Q: The starting design here is a nanobody, numbered sequentially along its chain. Its target is the small ribosomal subunit protein bS6 from Candidatus Roizmanbacteria, possibly just one domain of it. These are the two sequences.

Target: MTQTNLDAYEIVFITKDKDSKALETMTDLISEFGGKIEKKDSWGVKKFYFPIKKEIQGAYFNCFFSLQKSNLKALTKKLDYSENLLRFLLLKVNK

Starting design: QVQLQESGGGLVQAGGSLRLSCAASGITISGRVIAWYRQTPGKQRERIAIIFPGVPAAYVDSVKGRFTISRDDAKNTMYLQMNSLIPEDTAVYYCNLRDSGGDGTPQFWGRGTQVTVSS

Here is the predicted structure of the unmutated complex.
Amino acid sequence: MTQTNLDAYEIVFITKDKDSKALETMTDLISEFGGKIEKKDSWGVKKFYFPIKKEIQGAYFNCFFSLQKSNLKALTKKLDYSENLLRFLLLKVNK
Amino acid sequence: QVQLQESGGGLVQAGGSLRLSCAASGITISGRVIAWYRQTPGKQRERIAIIFPGVPAAYVDSVKGRFTISRDDAKNTMYLQMNSLIPEDTAVYYCNLRDSGGDGTPQFWGRGTQVTVSS
């Protein structure tokens, strides 16, 4: 741990797949980029007020992780190309 | 200049209710992601409630059913209604406003308001 410059991040994301496999897919992806999962939650399926990418509902998840800042851009690009991901918000956790 | 100002915190007995307010100036909350966080000493801030534009609010399990995040775009203010409070809810509560996008988009924090729940 002491030789890596890990920053703490939170991602909140919404997927069109409604089961827990979507959360595992996200945590596996974060791990592929060298991230460490600190906390993860499922917040259930929510019906949208208007369609998002032609979906009327989606599954809501939250994940806290640590990651080298240098890997964040690559992770974000991978998220932008994910067809299963309807929305996400990725932000650095402040102390 | 953007400022977020929390109010409504304080001391309350277990089982009681509080309503936190967060007034924004210098930026509009409409169309943006709003959230409430809380932090106890020695722990990282925990996001407890969030609203994406167009999506119903989401909550962590520890507050689901007891807390309600809401917004009043006309007053440029977000709220956290806290009911059935327990001592474990004691924390500093922060509002958060974020433009959509990845890590490079700006986010804004309030200064925090203390909530203390006595048994």

How does the design sit on the target?

A: The model places it mainly through CDR2 and CDR3, against target strands rich in greasy side chains. Binder F52 is the centrepiece, lying among the target's V12, Y60, R87, F88 and L89. Nearby, I50 rests on V12 and W43, V55 on I14, F48 and Y60, A58 on W43 and Y60, and P56 on K46, K47 and Y49. The backbone of binder G54 hydrogen-bonds to the backbone of Y49. From CDR3, R98 lies against L89 and L91 and its side chain hydrogen-bonds to the backbone of L90, while D103 touches L72 and pairs backbone to backbone with L90. V33 in CDR1 meets L89, and framework R47 forms a salt bridge with the target's E10. Structures and outcomes alike are computed from interface scoring; nothing here was measured in an experiment.

Q: The first round is P to H at position 53, in CDR2. What does it do?

A: There is no real predicted change, so the running best stays as it is. P53 only grazes the target's F50, whereas H53 lies properly against it, and binder F52 also picks up I14. Histidine's flat ring can plausibly rest on another aromatic, but the extra contact brings no predicted benefit.

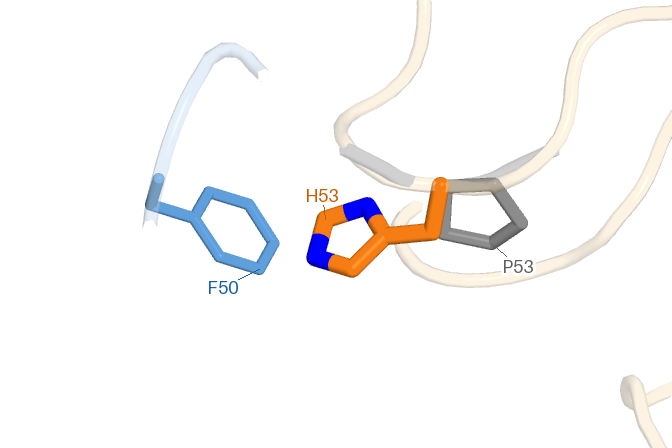
P to H at position 53, with the old side chain in gray, the new one in orange and the target's F50 in blue. Each close-up shows one of several predicted models, with close polar atoms joined by dashes; a bond that most other predictions lack is treated as absent in the text.

Q: Next, A to L at position 57, further along CDR2.

A: A predicted loss, and the mutation is dropped. A57 makes only light contact with the target's K46. With L57, the model no longer settles on a placement it trusts, so there are no new contacts to read. One possible reason is that leucine's extra bulk doesn't fit in this tight stretch of loop.

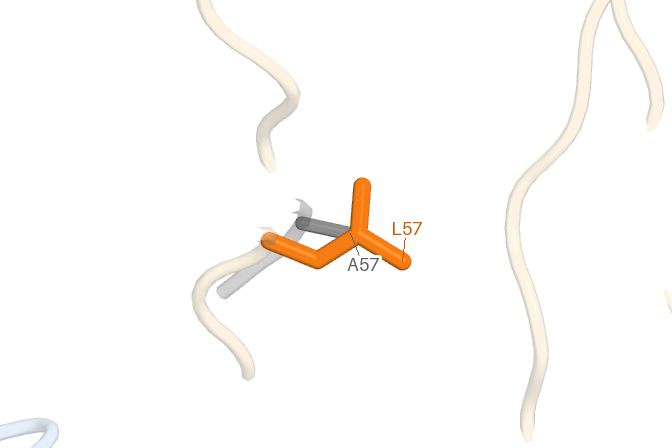
A to L at position 57, with the variant laid onto the earlier design's pose and no target residue close enough to be drawn.

Q: Now CDR3: Q to I at position 107.

A: The prediction is level with the running best, which stays unchanged. Q107 skims the target's L91, K92 and N94; I107 keeps only a light touch on L91. Elsewhere, F52 gains I14. Isoleucine gives up polarity beside K92 and N94, but contacts this slight probably had little to lose.

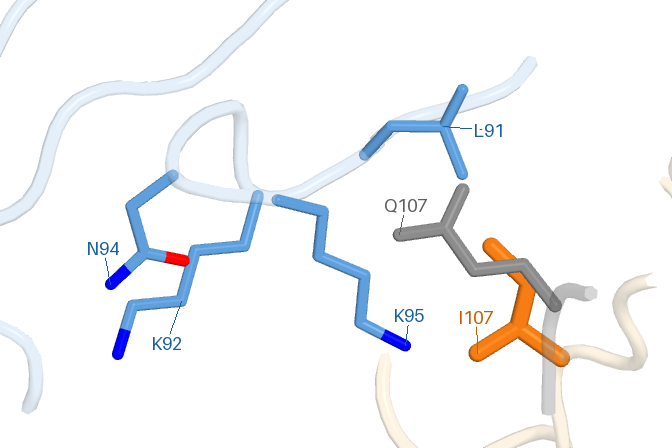
Q to I at position 107, with the target's L91, K92, N94 and K95.

Q: Back in CDR2, the next mutation is A to Y at position 58.

A: This one comes out even as well, and the running best is kept. A58 sits against the target's W43 and Y60, while Y58 holds on to W43 alone. Neighbouring F52 trades Y60 for I14. The larger aromatic ring seems to rearrange contacts rather than add to them.

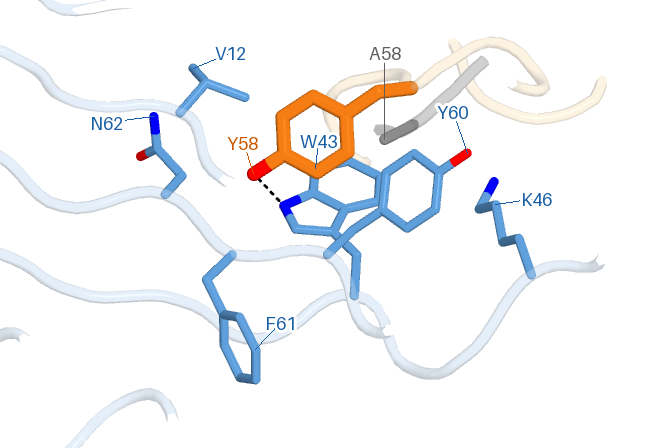
A to Y at position 58, with the target's V12, W43, K46, Y60, F61 and N62.

Q: And Y to I at position 59, right beside it?

A: No meaningful predicted difference, so Y59 stays. Its contact with the target's W43 is marginal, and I59 has no lasting contact at all, though F52 gains I14. Losing the aromatic ring probably costs little because the ring was hardly engaged.

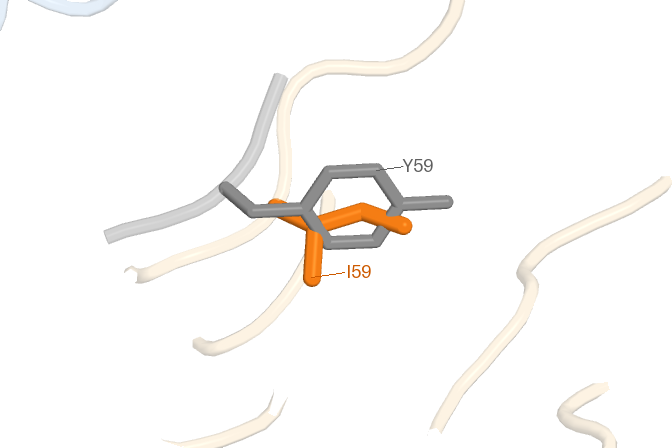
Y to I at position 59, with no target residue close enough to be drawn.

Q: The following round goes to CDR3, with G to A at position 101.

A: It brings a predicted loss, and G101 is retained. That glycine lightly meets the target's L89 and L90. With A101, the modelled complex has no dependable arrangement. Alanine adds just one methyl group, so perhaps there is little spare room here, but the contacts alone don't settle it.

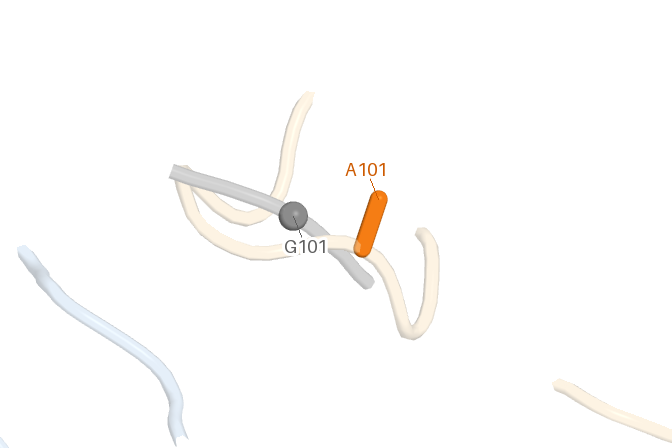
G to A at position 101, with no target residue close enough to be drawn.

Q: What about its neighbour, G to E at position 102?

A: Another predicted loss; the running best doesn't move. G102 has a faint contact with the target's L90, and E102 leaves the model unsure how the two proteins fit together. A likely factor is that glutamate puts a long, charged side chain beside a greasy leucine.

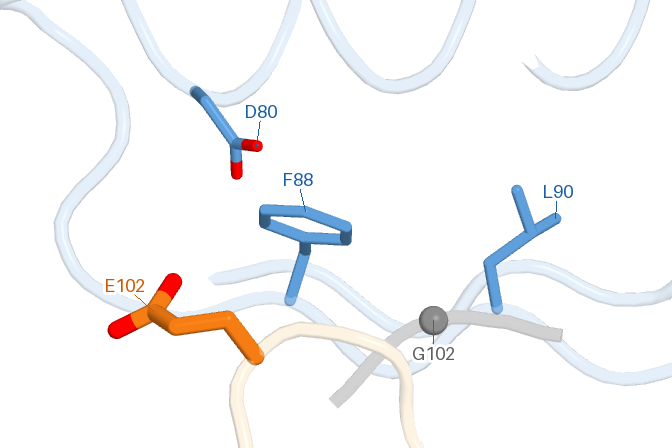
G to E at position 102, with the variant laid onto the earlier design's pose and the target's D80, F88 and L90.

Q: Then G to A at position 54, in CDR2.

A: The predictions mark this as a loss, so G54 remains. Its backbone pairs with the backbone of the target's Y49, and with A54 no trustworthy pose is left in which to find that bond. The added methyl group may crowd a spot where backbone meets backbone.

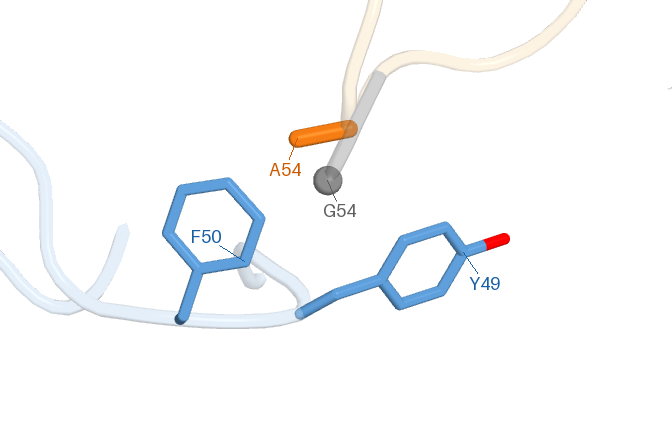
G to A at position 54, with the target's Y49 and F50.

Q: R to I at position 98, in CDR3, is the next mutation.

A: Predicted binding is about the same, and R98 stays in the running best. Both side chains lie against the target's L89 and L91. Isoleucine cannot make the side-chain hydrogen bond that arginine gives to the backbone of L90, and D103 loses its contact with L72. Isoleucine's good match to the leucines may offset those losses.

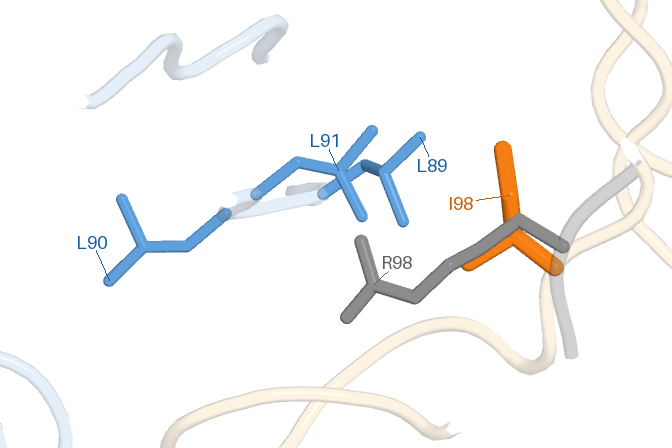
R to I at position 98, with the target's L89, L90 and L91.

Q: Position 59 comes up again, this time Y to A.

A: Once more there is no clear predicted change, and Y59 is kept. A59 has no steady contact with the target, just as I59 had none. Framework Q44 now reaches K95, and F52 reaches I14. Two quite different replacements leave the prediction level, which suggests this side chain matters little to the interface.

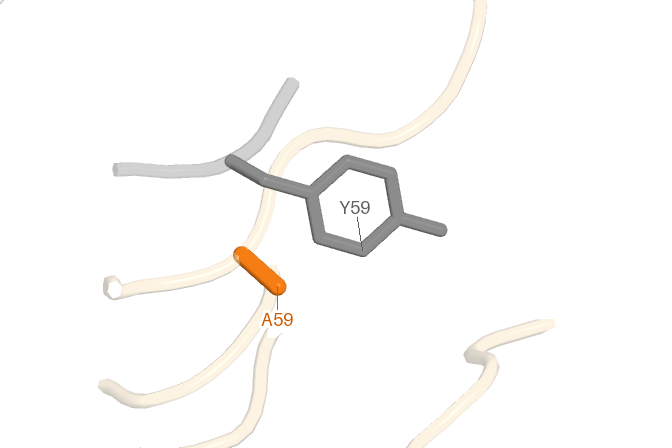
Y to A at position 59, with no target residue close enough to be drawn.

Q: Now I to T at position 50, at the start of CDR2.

A: A large predicted gain, so T50 enters the running best. I50 rests on the target's V12 and W43; T50 drops both and only brushes Y60. Meanwhile F52 adds I14, and the backbone of P53 hydrogen-bonds to R87. The F52 contact also appears in rounds that come out level, so it can't explain the gain alone. Threonine's smaller, more polar side chain may let the loop settle better, but that is an inference.

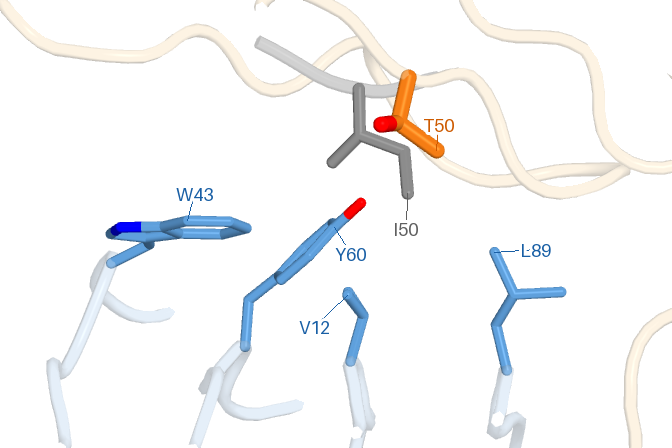
I to T at position 50, with the target's V12, W43, Y60 and L89.

Q: With T50 in place, the next round is P to Y at position 53.

A: A large predicted loss, and P53 stays. In the running best, its backbone hydrogen-bonds to the target's R87. With Y53, the model finds no placement it can stand behind, so that bond can't be counted on. Tyrosine's size is a possible culprit; the smaller H53 was tolerated, though before T50 was present.

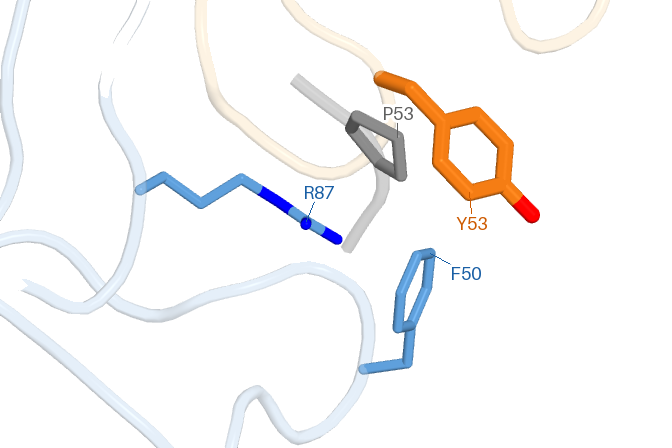
P to Y at position 53, with the target's F50 and R87.

Q: In CDR3, G to L at position 104.

A: This is also a large predicted loss, and the mutation is not carried forward. G104 has no steady contact with the target to begin with, and L104 leaves the complex without a reliable pose. The contacts don't explain the size of the drop. Leucine's bulk may disturb the loop itself.

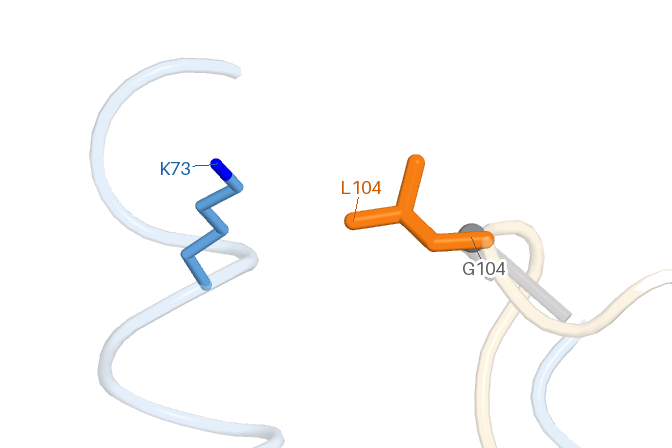
G to L at position 104, with the target's K73.

Q: One residue earlier, D to V at position 103.

A: A plain predicted gain, and V103 joins T50 in the running best. D103 touches only the target's L72, whereas V103 nestles among Y9, L72, L90 and L91. The likely reason is simple: a charged side chain gives way to a greasy one in largely greasy surroundings.

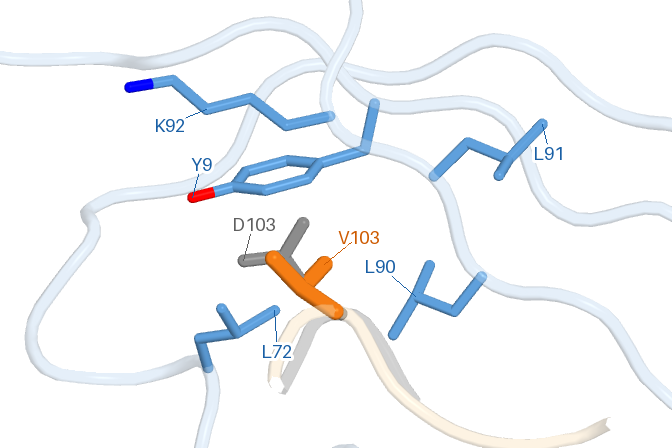
D to V at position 103, with the target's Y9, L72, L90, L91 and K92.

Q: Position 58 returns, now as A to G.

A: A predicted gain, again a plain one, and G58 is carried forward. Oddly, the contacts get thinner: A58 sits firmly against the target's W43 and Y60, while G58 just skims them. Contact alone therefore doesn't explain the result. Glycine's small size may ease the fit, though the much larger Y58 came out level before T50 and V103 were in place.

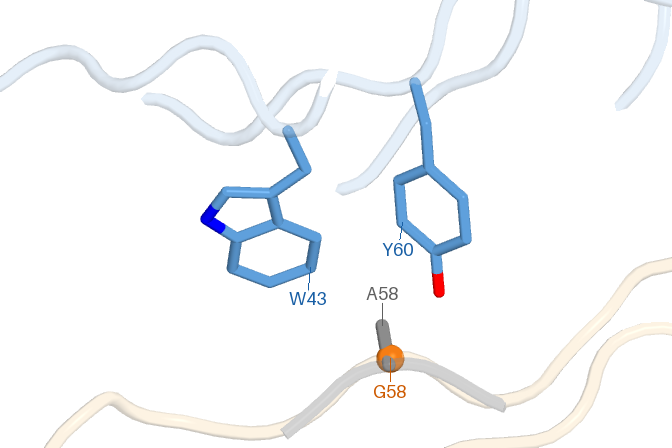
A to G at position 58, with the target's W43 and Y60.

Q: Next, V to F at position 55, in the same loop.

A: A large predicted loss, so V55 is kept. V55 fits against the target's I14, F48 and Y60. F55 reaches more of the surface, touching V12, F13, I14, Y60, R87, F88 and L89, several of which are F52's own partners. In exchange, F52 loses Y60, P53 loses its backbone bond to R87, and G54 loses its backbone pairing with Y49. The bigger ring probably pushes the loop out of its earlier arrangement.

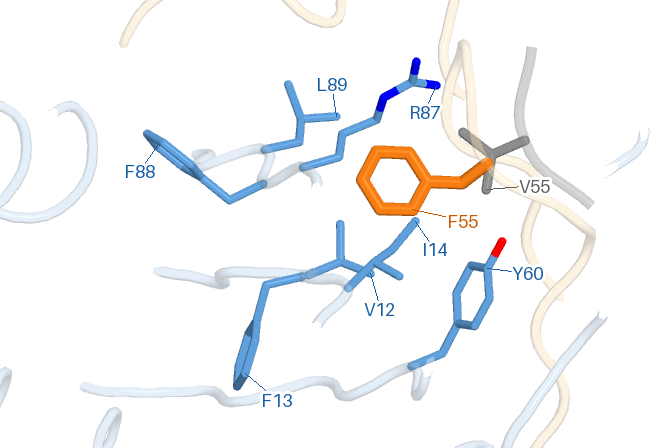
V to F at position 55, with the old binder laid onto the new pose and the target's V12, F13, I14, Y60, R87, F88 and L89.

Q: And D to E at position 99, in CDR3?

A: The prediction doesn't shift noticeably, and D99 stays. Both side chains have only a slight contact with the target's L89. They also carry the same negative charge, so an even result is unsurprising.

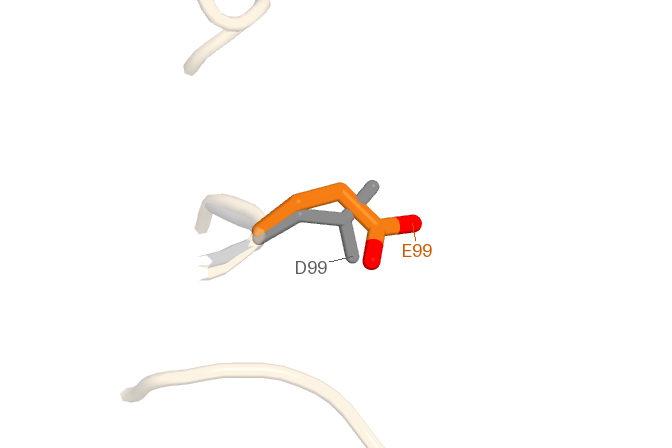
D to E at position 99, with no target residue close enough to be drawn.

Q: Where does that leave the design?

A: The overall best carries three mutations, I to T at position 50, D to V at 103 and A to G at 58, and together they give a large predicted gain over the start.

Final design: QVQLQESGGGLVQAGGSLRLSCAASGITISGRVIAWYRQTPGKQRERIATIFPGVPAGYVDSVKGRFTISRDDAKNTMYLQMNSLIPEDTAVYYCNLRDSGGVGTPQFWGRGTQVTVSS

The model is confident in this interface. F52 now spans V12, I14, Y60, R87, F88 and L89, V103 keeps its greasy pocket and pairs with the backbone of L90, and the backbone of G101 bonds to those of F88 and L90. The salt bridge from R47 to E10 remains.

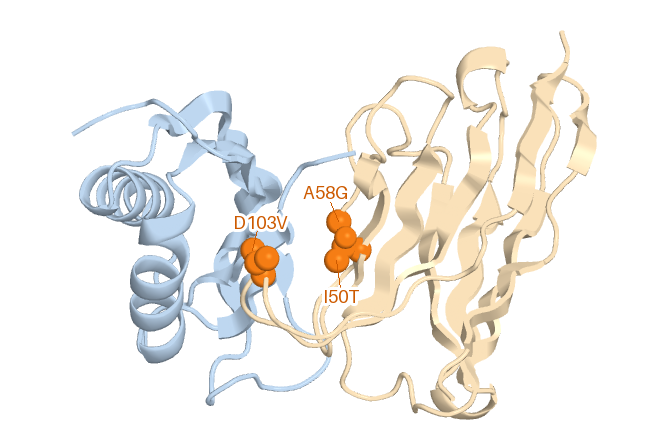
The whole final complex, with the target in pale blue, the binder in pale orange and the side chains that differ from the start as orange spheres.

Q: So what does this target want from a binder?

A: The predictions favor a greasy, well-shaped CDR2 centred on F52, which sits over V12, I14, Y60, F88 and L89, although F52 itself was never varied. Position 55 calls for a compact greasy side chain such as valine, since phenylalanine gains contacts but disrupts its neighbours. Position 50 does better with small, polar threonine than with isoleucine, and position 58 does well with glycine, for reasons the contacts leave open.

In CDR3, position 103 favors a greasy side chain against Y9, L72, L90 and L91. Position 98 works with either arginine or isoleucine, as both can lie along L89 and L91. R47 offers a positive charge to E10, a sensible pairing that was not tested.

The main thing to avoid is bulk where the loops run close or tight. The glycines at 54, 101, 102 and 104 each fared worse with the one replacement tried, as did A57 with leucine and P53 with tyrosine. Changes at 59, 99 and 107 made little difference, so those positions look like poor places to seek a stronger predicted fit. Above all, more contact is not always better: T50 and G58 touch the target less than the residues they replace, yet both are predicted gains.